# Editing a minibinder against a poly A polymerase head domain-containing protein

The target is the poly A polymerase head domain-containing protein of *Liquorilactobacillus satsumensis*.

Target sequence: MQYEKELITLVKRTPEFTEIFHILDSYQLGKALICGGALRDLVWNTLSKQPTSLLRGNIDVLYGDSAETYEQLLTRRALLGQCHSKYLWNLQNVVLNNSQTRQPFGKTPEEALTTLPETCSAVAITFEAGTFKILAPFGLQDLFNMEVHPTPRFIKDSDLLNQFKRRSALKGWEQRWPVTFFAD

Starting binder: MVKMTKEEKLEFEDEIERFLKDDPEEKEYARELLDLYEETKDKDEEAAQVFYDALNEEMAVAAVIMGWD

Folding the sequences together gives this model.
């Protein structure tokens, strides 16, 4: 996969990722995916020669835990916030996000990754047996070319495409990075 | 007919605070929908369903926009 070695190198040079996975492991989340803004911002800050920091945005954590209730998720998030306040934890248990009354994200963390609004955000890392592994169902080209494209889910449905546009406007990424937006 | 569980209510309350913190008009709207659902859930199932569906739609959109960095 193009750019995979470059991304692994950036992740290895960012000691916060090892720290984050060690913290997550102590909450039985060691197999979770770290996705979204943490990796995207790391790449964009590096490419634009800006300081890198995982402290400015959320740490988006995708996992599946069929035994966890939402009350237990809130407790886990609160403990992370109290004991590891350095990071802004966003816990996303895909089992809890698949309620009949809400739009489903998928049945597994890997499937949920494909349903994110942007292809540049649909990038994740795992830490298994001391090794980082990249998941990028749409590749890394959009991310490394600084291009913001909707994922297939957000292209197929006019309401979701409108939400992608509203999100892009609200996030204001073009104020921080020389990104180009696509709505097709 | 949908009955909001205690767990679903906790989720809505958490999402309203986290996803709408910077949009006080939408935050108030979502809180009103939750309150209207709670006021009607045992007296008027049709009204309660309308408020639940509106709240669920509002928070599904908010989750897309603000649920990921």
């Amino acid at each position: 996969m193009q750019y995979e070695k470059e991304l692994i190198t950036l992740v290895k040079r960012t000691p916060e990722f090892t720290e984050i996975f060690h913290i997550l492991d102590s909450y039985q989340l060691g197999k979770a995916l770290i996705c979204g803004g943490a990796l995207r911002d790391l790449v964009w800050n590096t490419l634009s020669k800006q300081p890198t920091s995982l402290l400015r945005g959320n740490i988006d954590v995708l996992y599946g835990d069929s035994a966890e209730t939402y009350e237990q998720l809130l407790t886990r998030r609160a403990l992370l916030g109290q004991c590891h306040s350095k990071y802004l934890w966003n816990l996303q248990n895909v089992v809890l996000n698949n309620s009949q009354t809400r739009q489903p994200f998928g049945k597994t963390p890997e499937e949920a990754l494909t349903t994110l609004p942007e292809t540049c955000s649909a990038v994740a890392i795992t830490f298994e047996a001391g090794t980082f592994k990249i998941l990028a169902p749409f590749g890394l080209q959009d991310l490394f070319n600084m291009e913001v494209h909707p994922t297939p889910r957000f292209i197929k449905d006019s309401d979701l495409l409108n939400q992608f546009k509203r999100r892009s406007a609200l996030k204001g990424w073009e104020q921080r990075w020389p990104v180009t937006f696509f709505a097709d | 007919m949908v009955k909001m569980t205690k767990e679903e209510k906790l989720e809505f309350e958490d999402e309203i605070e986290r996803f709408l913190k910077d949009d006080p008009e939408e935050k108030e709207y979502a809180r009103e929908l939750l309150d209207l659902y709670e006021e009607t859930k045992d007296k008027d199932e049709e009204a309660a369903q309308v408020f639940y569906d509106a709240l669920n739609e509002e928070m599904a959109v908010a989750a897309v926009i603000m649920g990921w960095d």

All structures and binding effects described here are computed predictions rather than measurements.

## Step 1: V61E

By your best estimate, does V61E strengthen, weaken or preserve binding?

Result: It greatly strengthens predicted binding. In the binder's third helix, V61 rests against target Q163. Glutamate keeps that contact and adds a salt bridge to target R166, which likely explains the gain. This variant becomes the reference, the running best on which further edits are made.

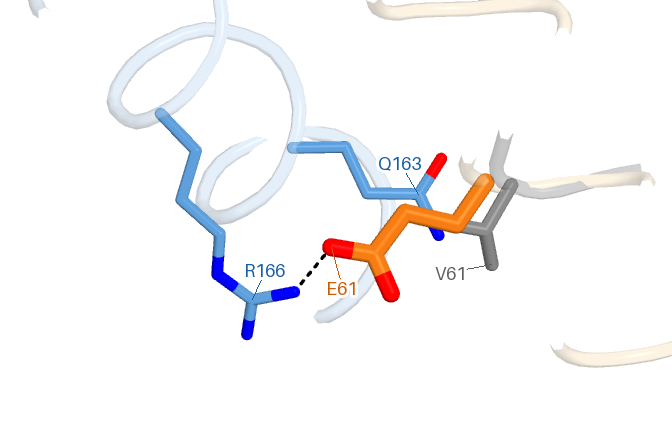
V61E beside target Q163 and R166, with the old side chain gray, the new one orange and target residues blue. Throughout, dashed lines are the polar contacts of just the one model drawn; the discussion ignores those that don't recur across predictions.

## Step 2: E7M

Is E7M predicted to be deleterious to binding?

Result: Yes, severely, so the reference stands. E7, in the binder's first helix, hydrogen-bonds to the backbone of target Y70. Methionine touches target Y70 and E71 but cannot make that bond, which apparently matters more than removing a negative charge near E71.

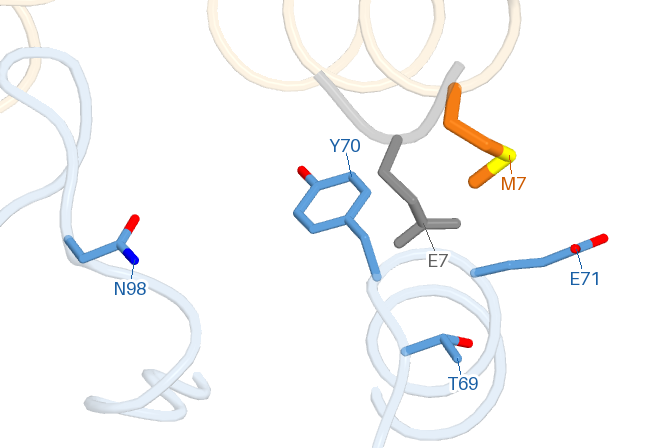
E7M with target T69, Y70 and E71.

## Step 3: E8Q

How does predicted binding shift, if at all, with E8Q?

Result: It doesn't shift appreciably. Binder E8 has no lasting contact with the target, and glutamine only grazes target N98, so there seems little to gain or lose. The edit is not kept.

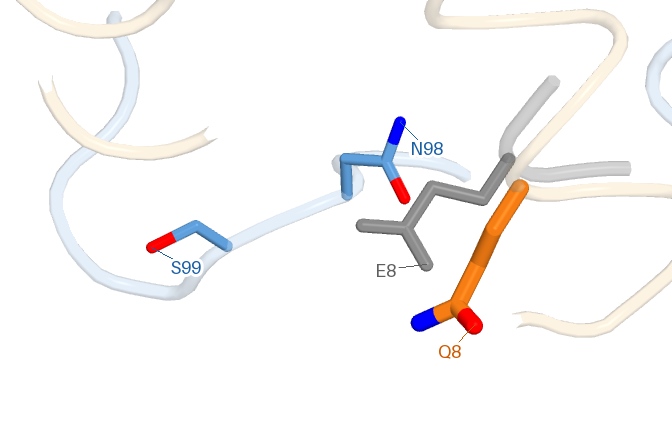
E8Q with target N98 and S99.

## Step 4: E11D

Assume E11D is introduced. Is binding predicted to drop?

Result: Yes, it is predicted to drop sharply. Aspartate still meets target Y70 but loses the salt bridge to target R102, and binder E7 and D14 lose their hydrogen bonds to Y70. The shorter side chain may unsettle how the first helix sits. The reference stays.

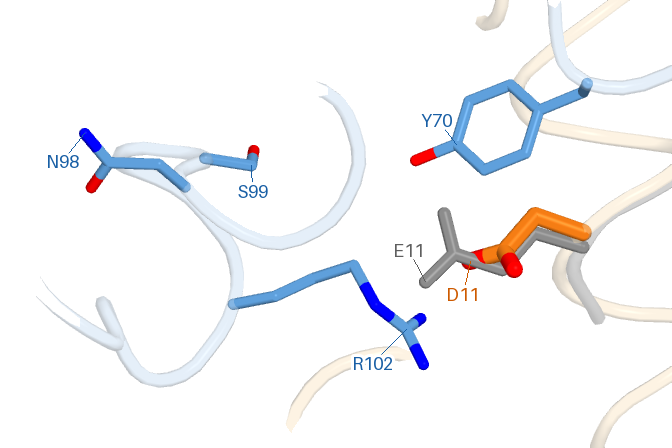
E11D with target Y70 and R102.

## Step 5: E11Q

Does E11Q strengthen the binder's modelled hold on the target?

Result: Yes, modelled binding strengthens, and E11Q joins V61E in the reference. Glutamine lies against target Y70 and R102, trading the R102 salt bridge for a hydrogen bond to target N97. Together with step 4, this suggests that reach and hydrogen bonding matter more here than charge.

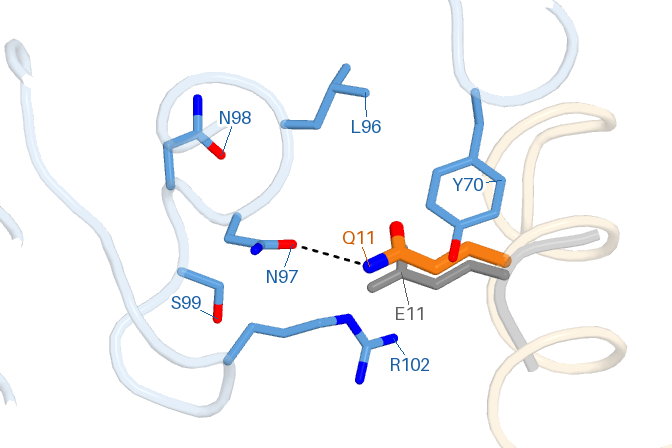
E11Q with target Y70, N97 and R102.

## Step 6: E7W/N56K

Is the E7W/N56K variant predicted to be the better binder?

Result: No, it is predicted to be far worse, and both edits are discarded. Tryptophan covers target T69, Y70 and E71 without bonding to the Y70 backbone. In the third helix, lysine replaces a hydrogen bond to target T101 with simple contact at target Q100. Binder Q11 also loses its bond to target N97. Either edit, or both, could be responsible.

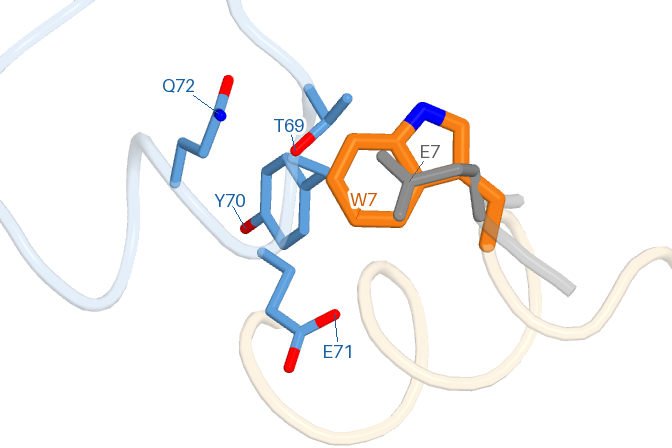
E7W with target T69, Y70 and E71.

## Step 7: L10R

Would you estimate that L10R strengthens, weakens or preserves binding?

Result: It weakens predicted binding, so L10 stays. Arginine keeps leucine's contact with target E71 and adds a salt bridge to it, but binder Q11 loses its hydrogen bond to target N97. A new charge pair may not repay a disturbance next door.

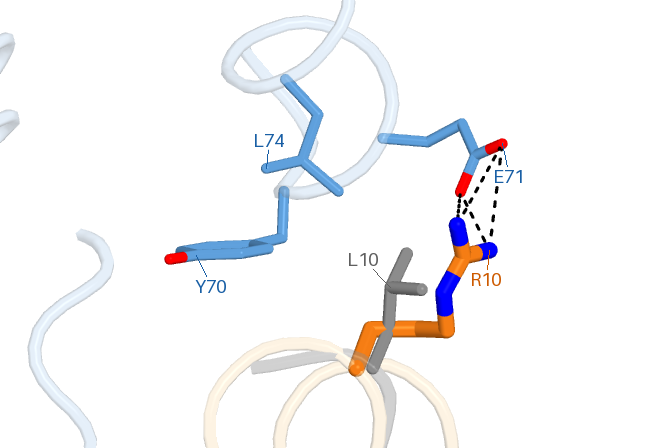
L10R with target Y70, E71 and L74.

## Step 8: F12W

Is F12W expected to be deleterious to binding?

Result: Yes, it is predicted to be harmful and is dropped. Binder F12 leans on target R102, whereas tryptophan finds no stable contact, perhaps because its larger ring fits poorly.

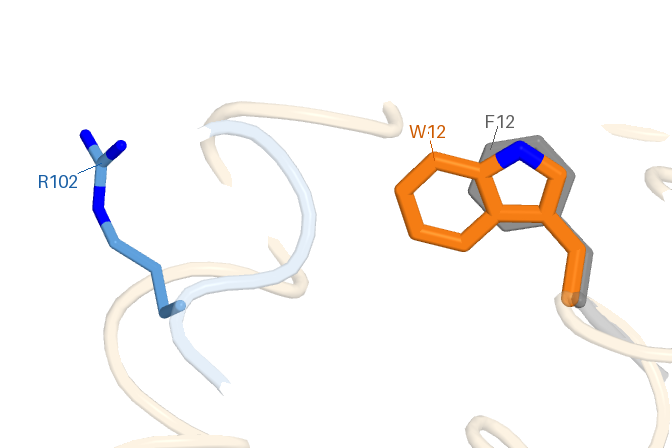
F12W with target R102.

## Step 9: E15Q

Can you tell which way computed binding shifts, if at all, with E15Q?

Result: It shifts downward, leaving the reference unchanged. Binder E15 forms a salt bridge with target R102. Neutral glutamine loses touch with that arginine, as does binder F12, so this charge appears to hold R102 against the first helix.

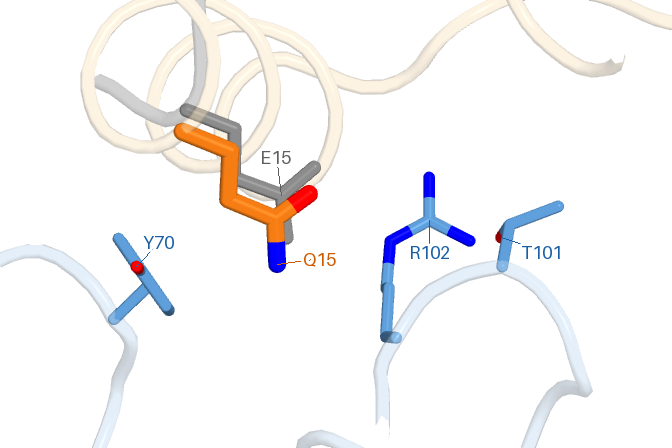
E15Q with target Y70, T101 and R102.

## Step 10: Q11Y

Suppose Q11Y is introduced. Is binding predicted to drop?

Result: Yes, it is predicted to drop, and Q11 remains. Tyrosine preserves the contact with target Y70 and the hydrogen bond to target N97, but meets target Q100 instead of R102. Binder F12 also parts from R102, suggesting that the bulky ring disrupts packing around it.

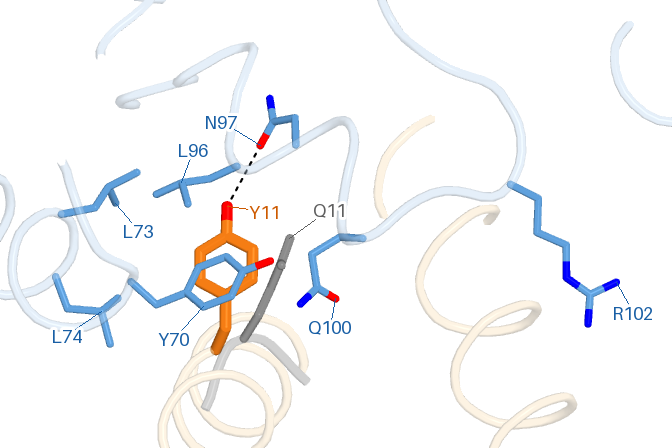
Q11Y with target Y70, N97, Q100 and R102.

## Step 11: E61Q

Does E61Q tighten the binder's predicted hold?

Result: No, predicted binding stays roughly where it was. Glutamine still touches target Q163 and replaces the salt bridge to target R166 with a hydrogen bond. A polar group that reaches R166 seems sufficient, charged or not. The reference keeps E61.

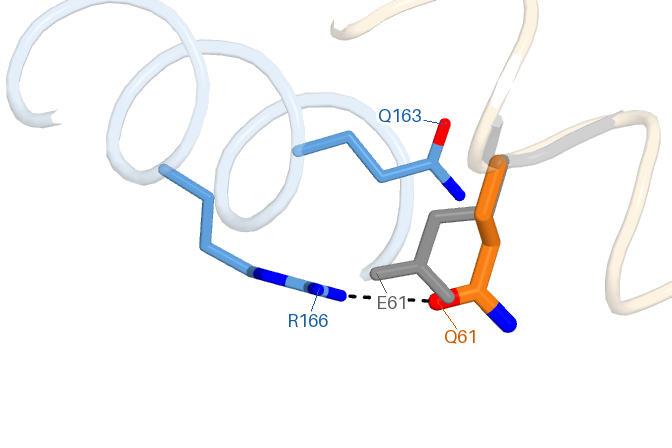
E61Q with target Q163 and R166.

## Step 12: L10W

Is the L10W variant predicted to bind better than the reference?

Result: No, it is predicted to be worse and is set aside. Tryptophan contacts target E71 as leucine does, but binder Q11 loses its bond to target N97, and binder W68 its packing against target R167. L10R shows the same losses, so extra bulk may be the shared problem.

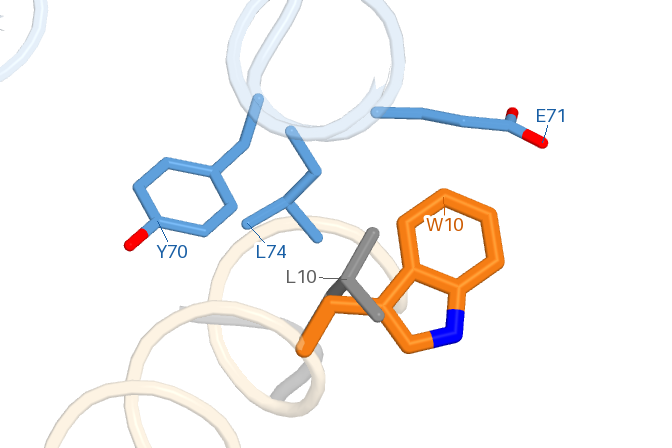
L10W with target Y70, E71 and L74.

## Step 13: E7M

With Q11 now in the reference, is E7M predicted to be deleterious?

Result: Yes, predicted binding suffers, so the edit is not kept. Methionine touches target Y70 but gives up the backbone hydrogen bond and the contact with target T69. Again, nonpolar contact seems a poor substitute for that bond.

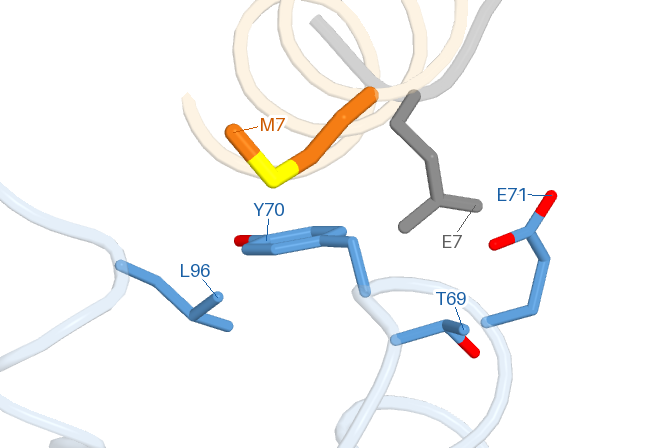
E7M with target T69, Y70, E71 and L96.

## Step 14: F12Y

What shift in predicted binding, if any, comes with F12Y?

Result: Essentially none, and F12 stays. Unlike tryptophan, tyrosine remains against target R102, which suggests that a ring close to phenylalanine's size suits this spot.

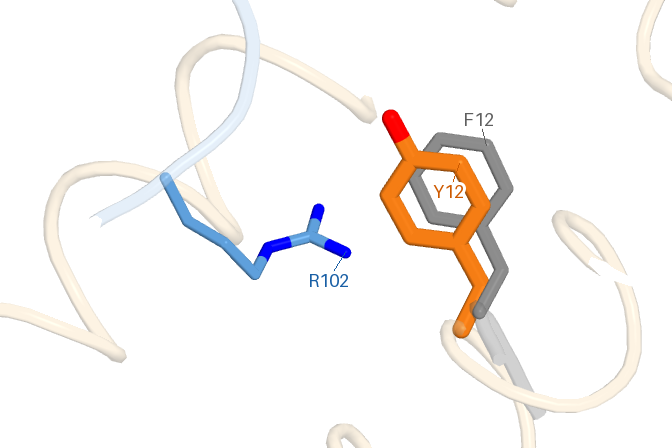
F12Y with target R102.

## Step 15: M66L

If M66L is introduced, is binding predicted to drop?

Result: No, it is predicted to stay level. At the end of the binder's third helix, methionine only brushes target L170. Leucine makes fuller contact, but without evident benefit, and is not carried forward.

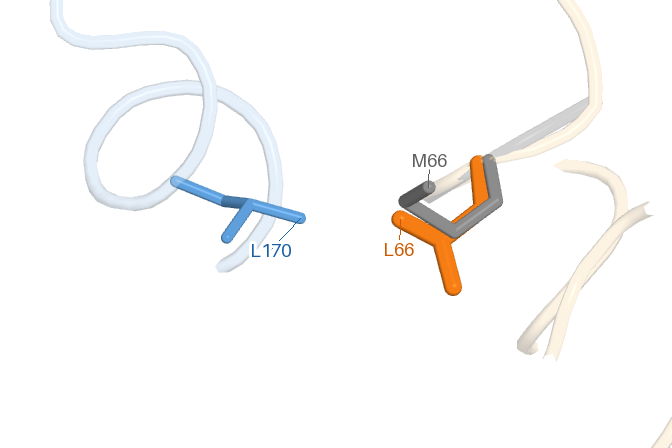
M66L with target L170.

## Step 16: E7D/W68I

Does E7D/W68I strengthen the modelled hold on the target?

Result: Yes, modelled binding strengthens, and both edits enter the reference. Binder D7 hydrogen-bonds to the backbone of target E71 as well as Y70, and no longer holds its charge close to E71's. Aspartate often suits such exposed backbone at the start of a helix.

In the binder's tail, I68 keeps tryptophan's contacts with target D60 and L116 and gains P104, but loses packing against P117 and R167 and a backbone bond to K171. Binder I65 gains a backbone bond to target R167. Neither edit is tested alone, so neither can claim the credit.

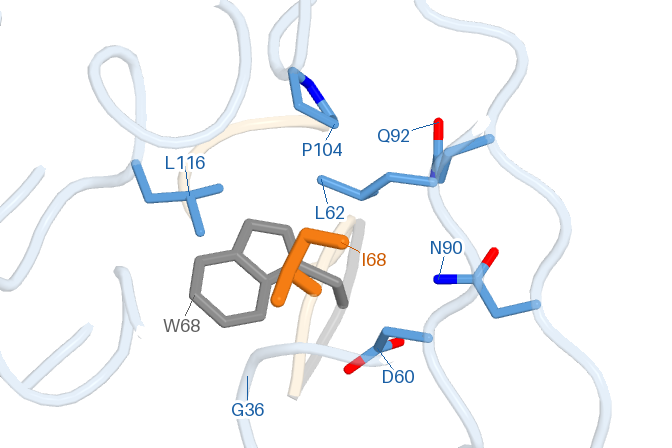
W68I with target D60, P104 and L116.

## Step 17: G67L/D69L

Is the G67L/D69L variant predicted to be the better binder?

Result: No, it is predicted to be worse, and the reference stands. The backbone at binder position 67 switches its hydrogen bonds from target N90 and Q92 to R167 and K171. Binder L69 settles against target C35, G36, D60 and L116, but forfeits aspartate's salt bridge to K171 and hydrogen bonds to N58, D60 and R167. New packing probably fails to replace this polar network, though the edits' effects cannot be separated.

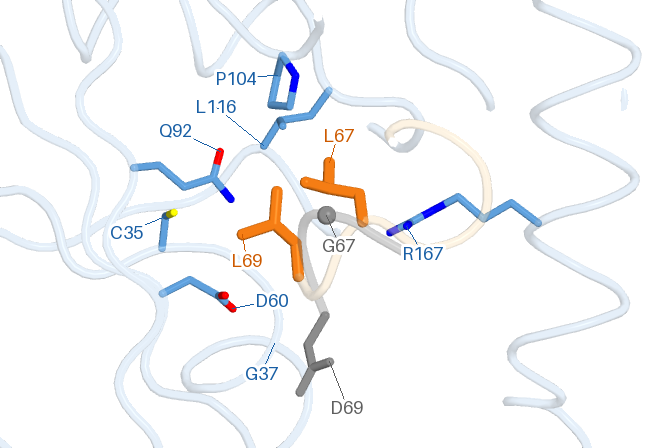
G67L/D69L with target C35, D60, Q92, P104, L116 and R167.

## The design carrying E7D/E11Q/V61E/W68I

The best design is the reference from step 16. It is predicted to bind far better than the start, with a confidently modelled interface.

Final sequence: MVKMTKDEKLQFEDEIERFLKDDPEEKEYARELLDLYEETKDKDEEAAQVFYDALNEEMAEAAVIMGID

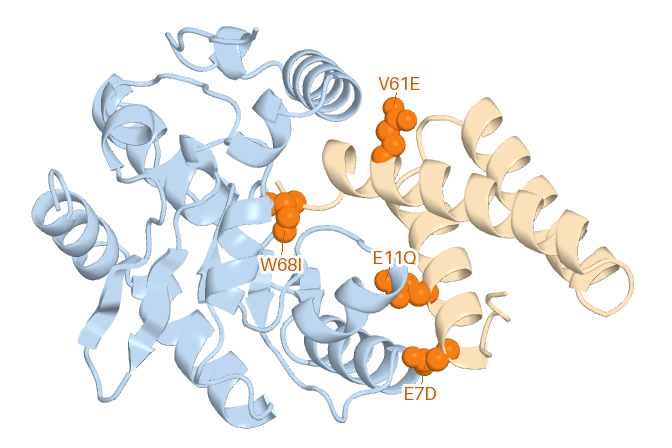
The final complex, with the target pale blue, the binder pale orange and side chains that differ from the start as orange spheres.

## What this target wants from a binder

Along the binder's first helix, the predictions favor a carboxylate at position 7 that bonds to the target backbone at Y70, leucine at 10, and glutamine at 11 to reach target N97. Target R102 is best served by phenylalanine or tyrosine at 12 and a negative charge at 15. Binder D14, never edited, engages target Y70 and R77.

In the third helix, they favor glutamate or glutamine at 61, facing target R166, while binder V64 and I65 supply packing. The favored tail has G67 and D69 making polar contacts on either side of a hydrophobic residue at 68.

The predictions argue against hydrophobic replacements at 7, larger residues at 10, aspartate or tyrosine at 11, tryptophan at 12, neutralizing 15, and placing leucines at both 67 and 69.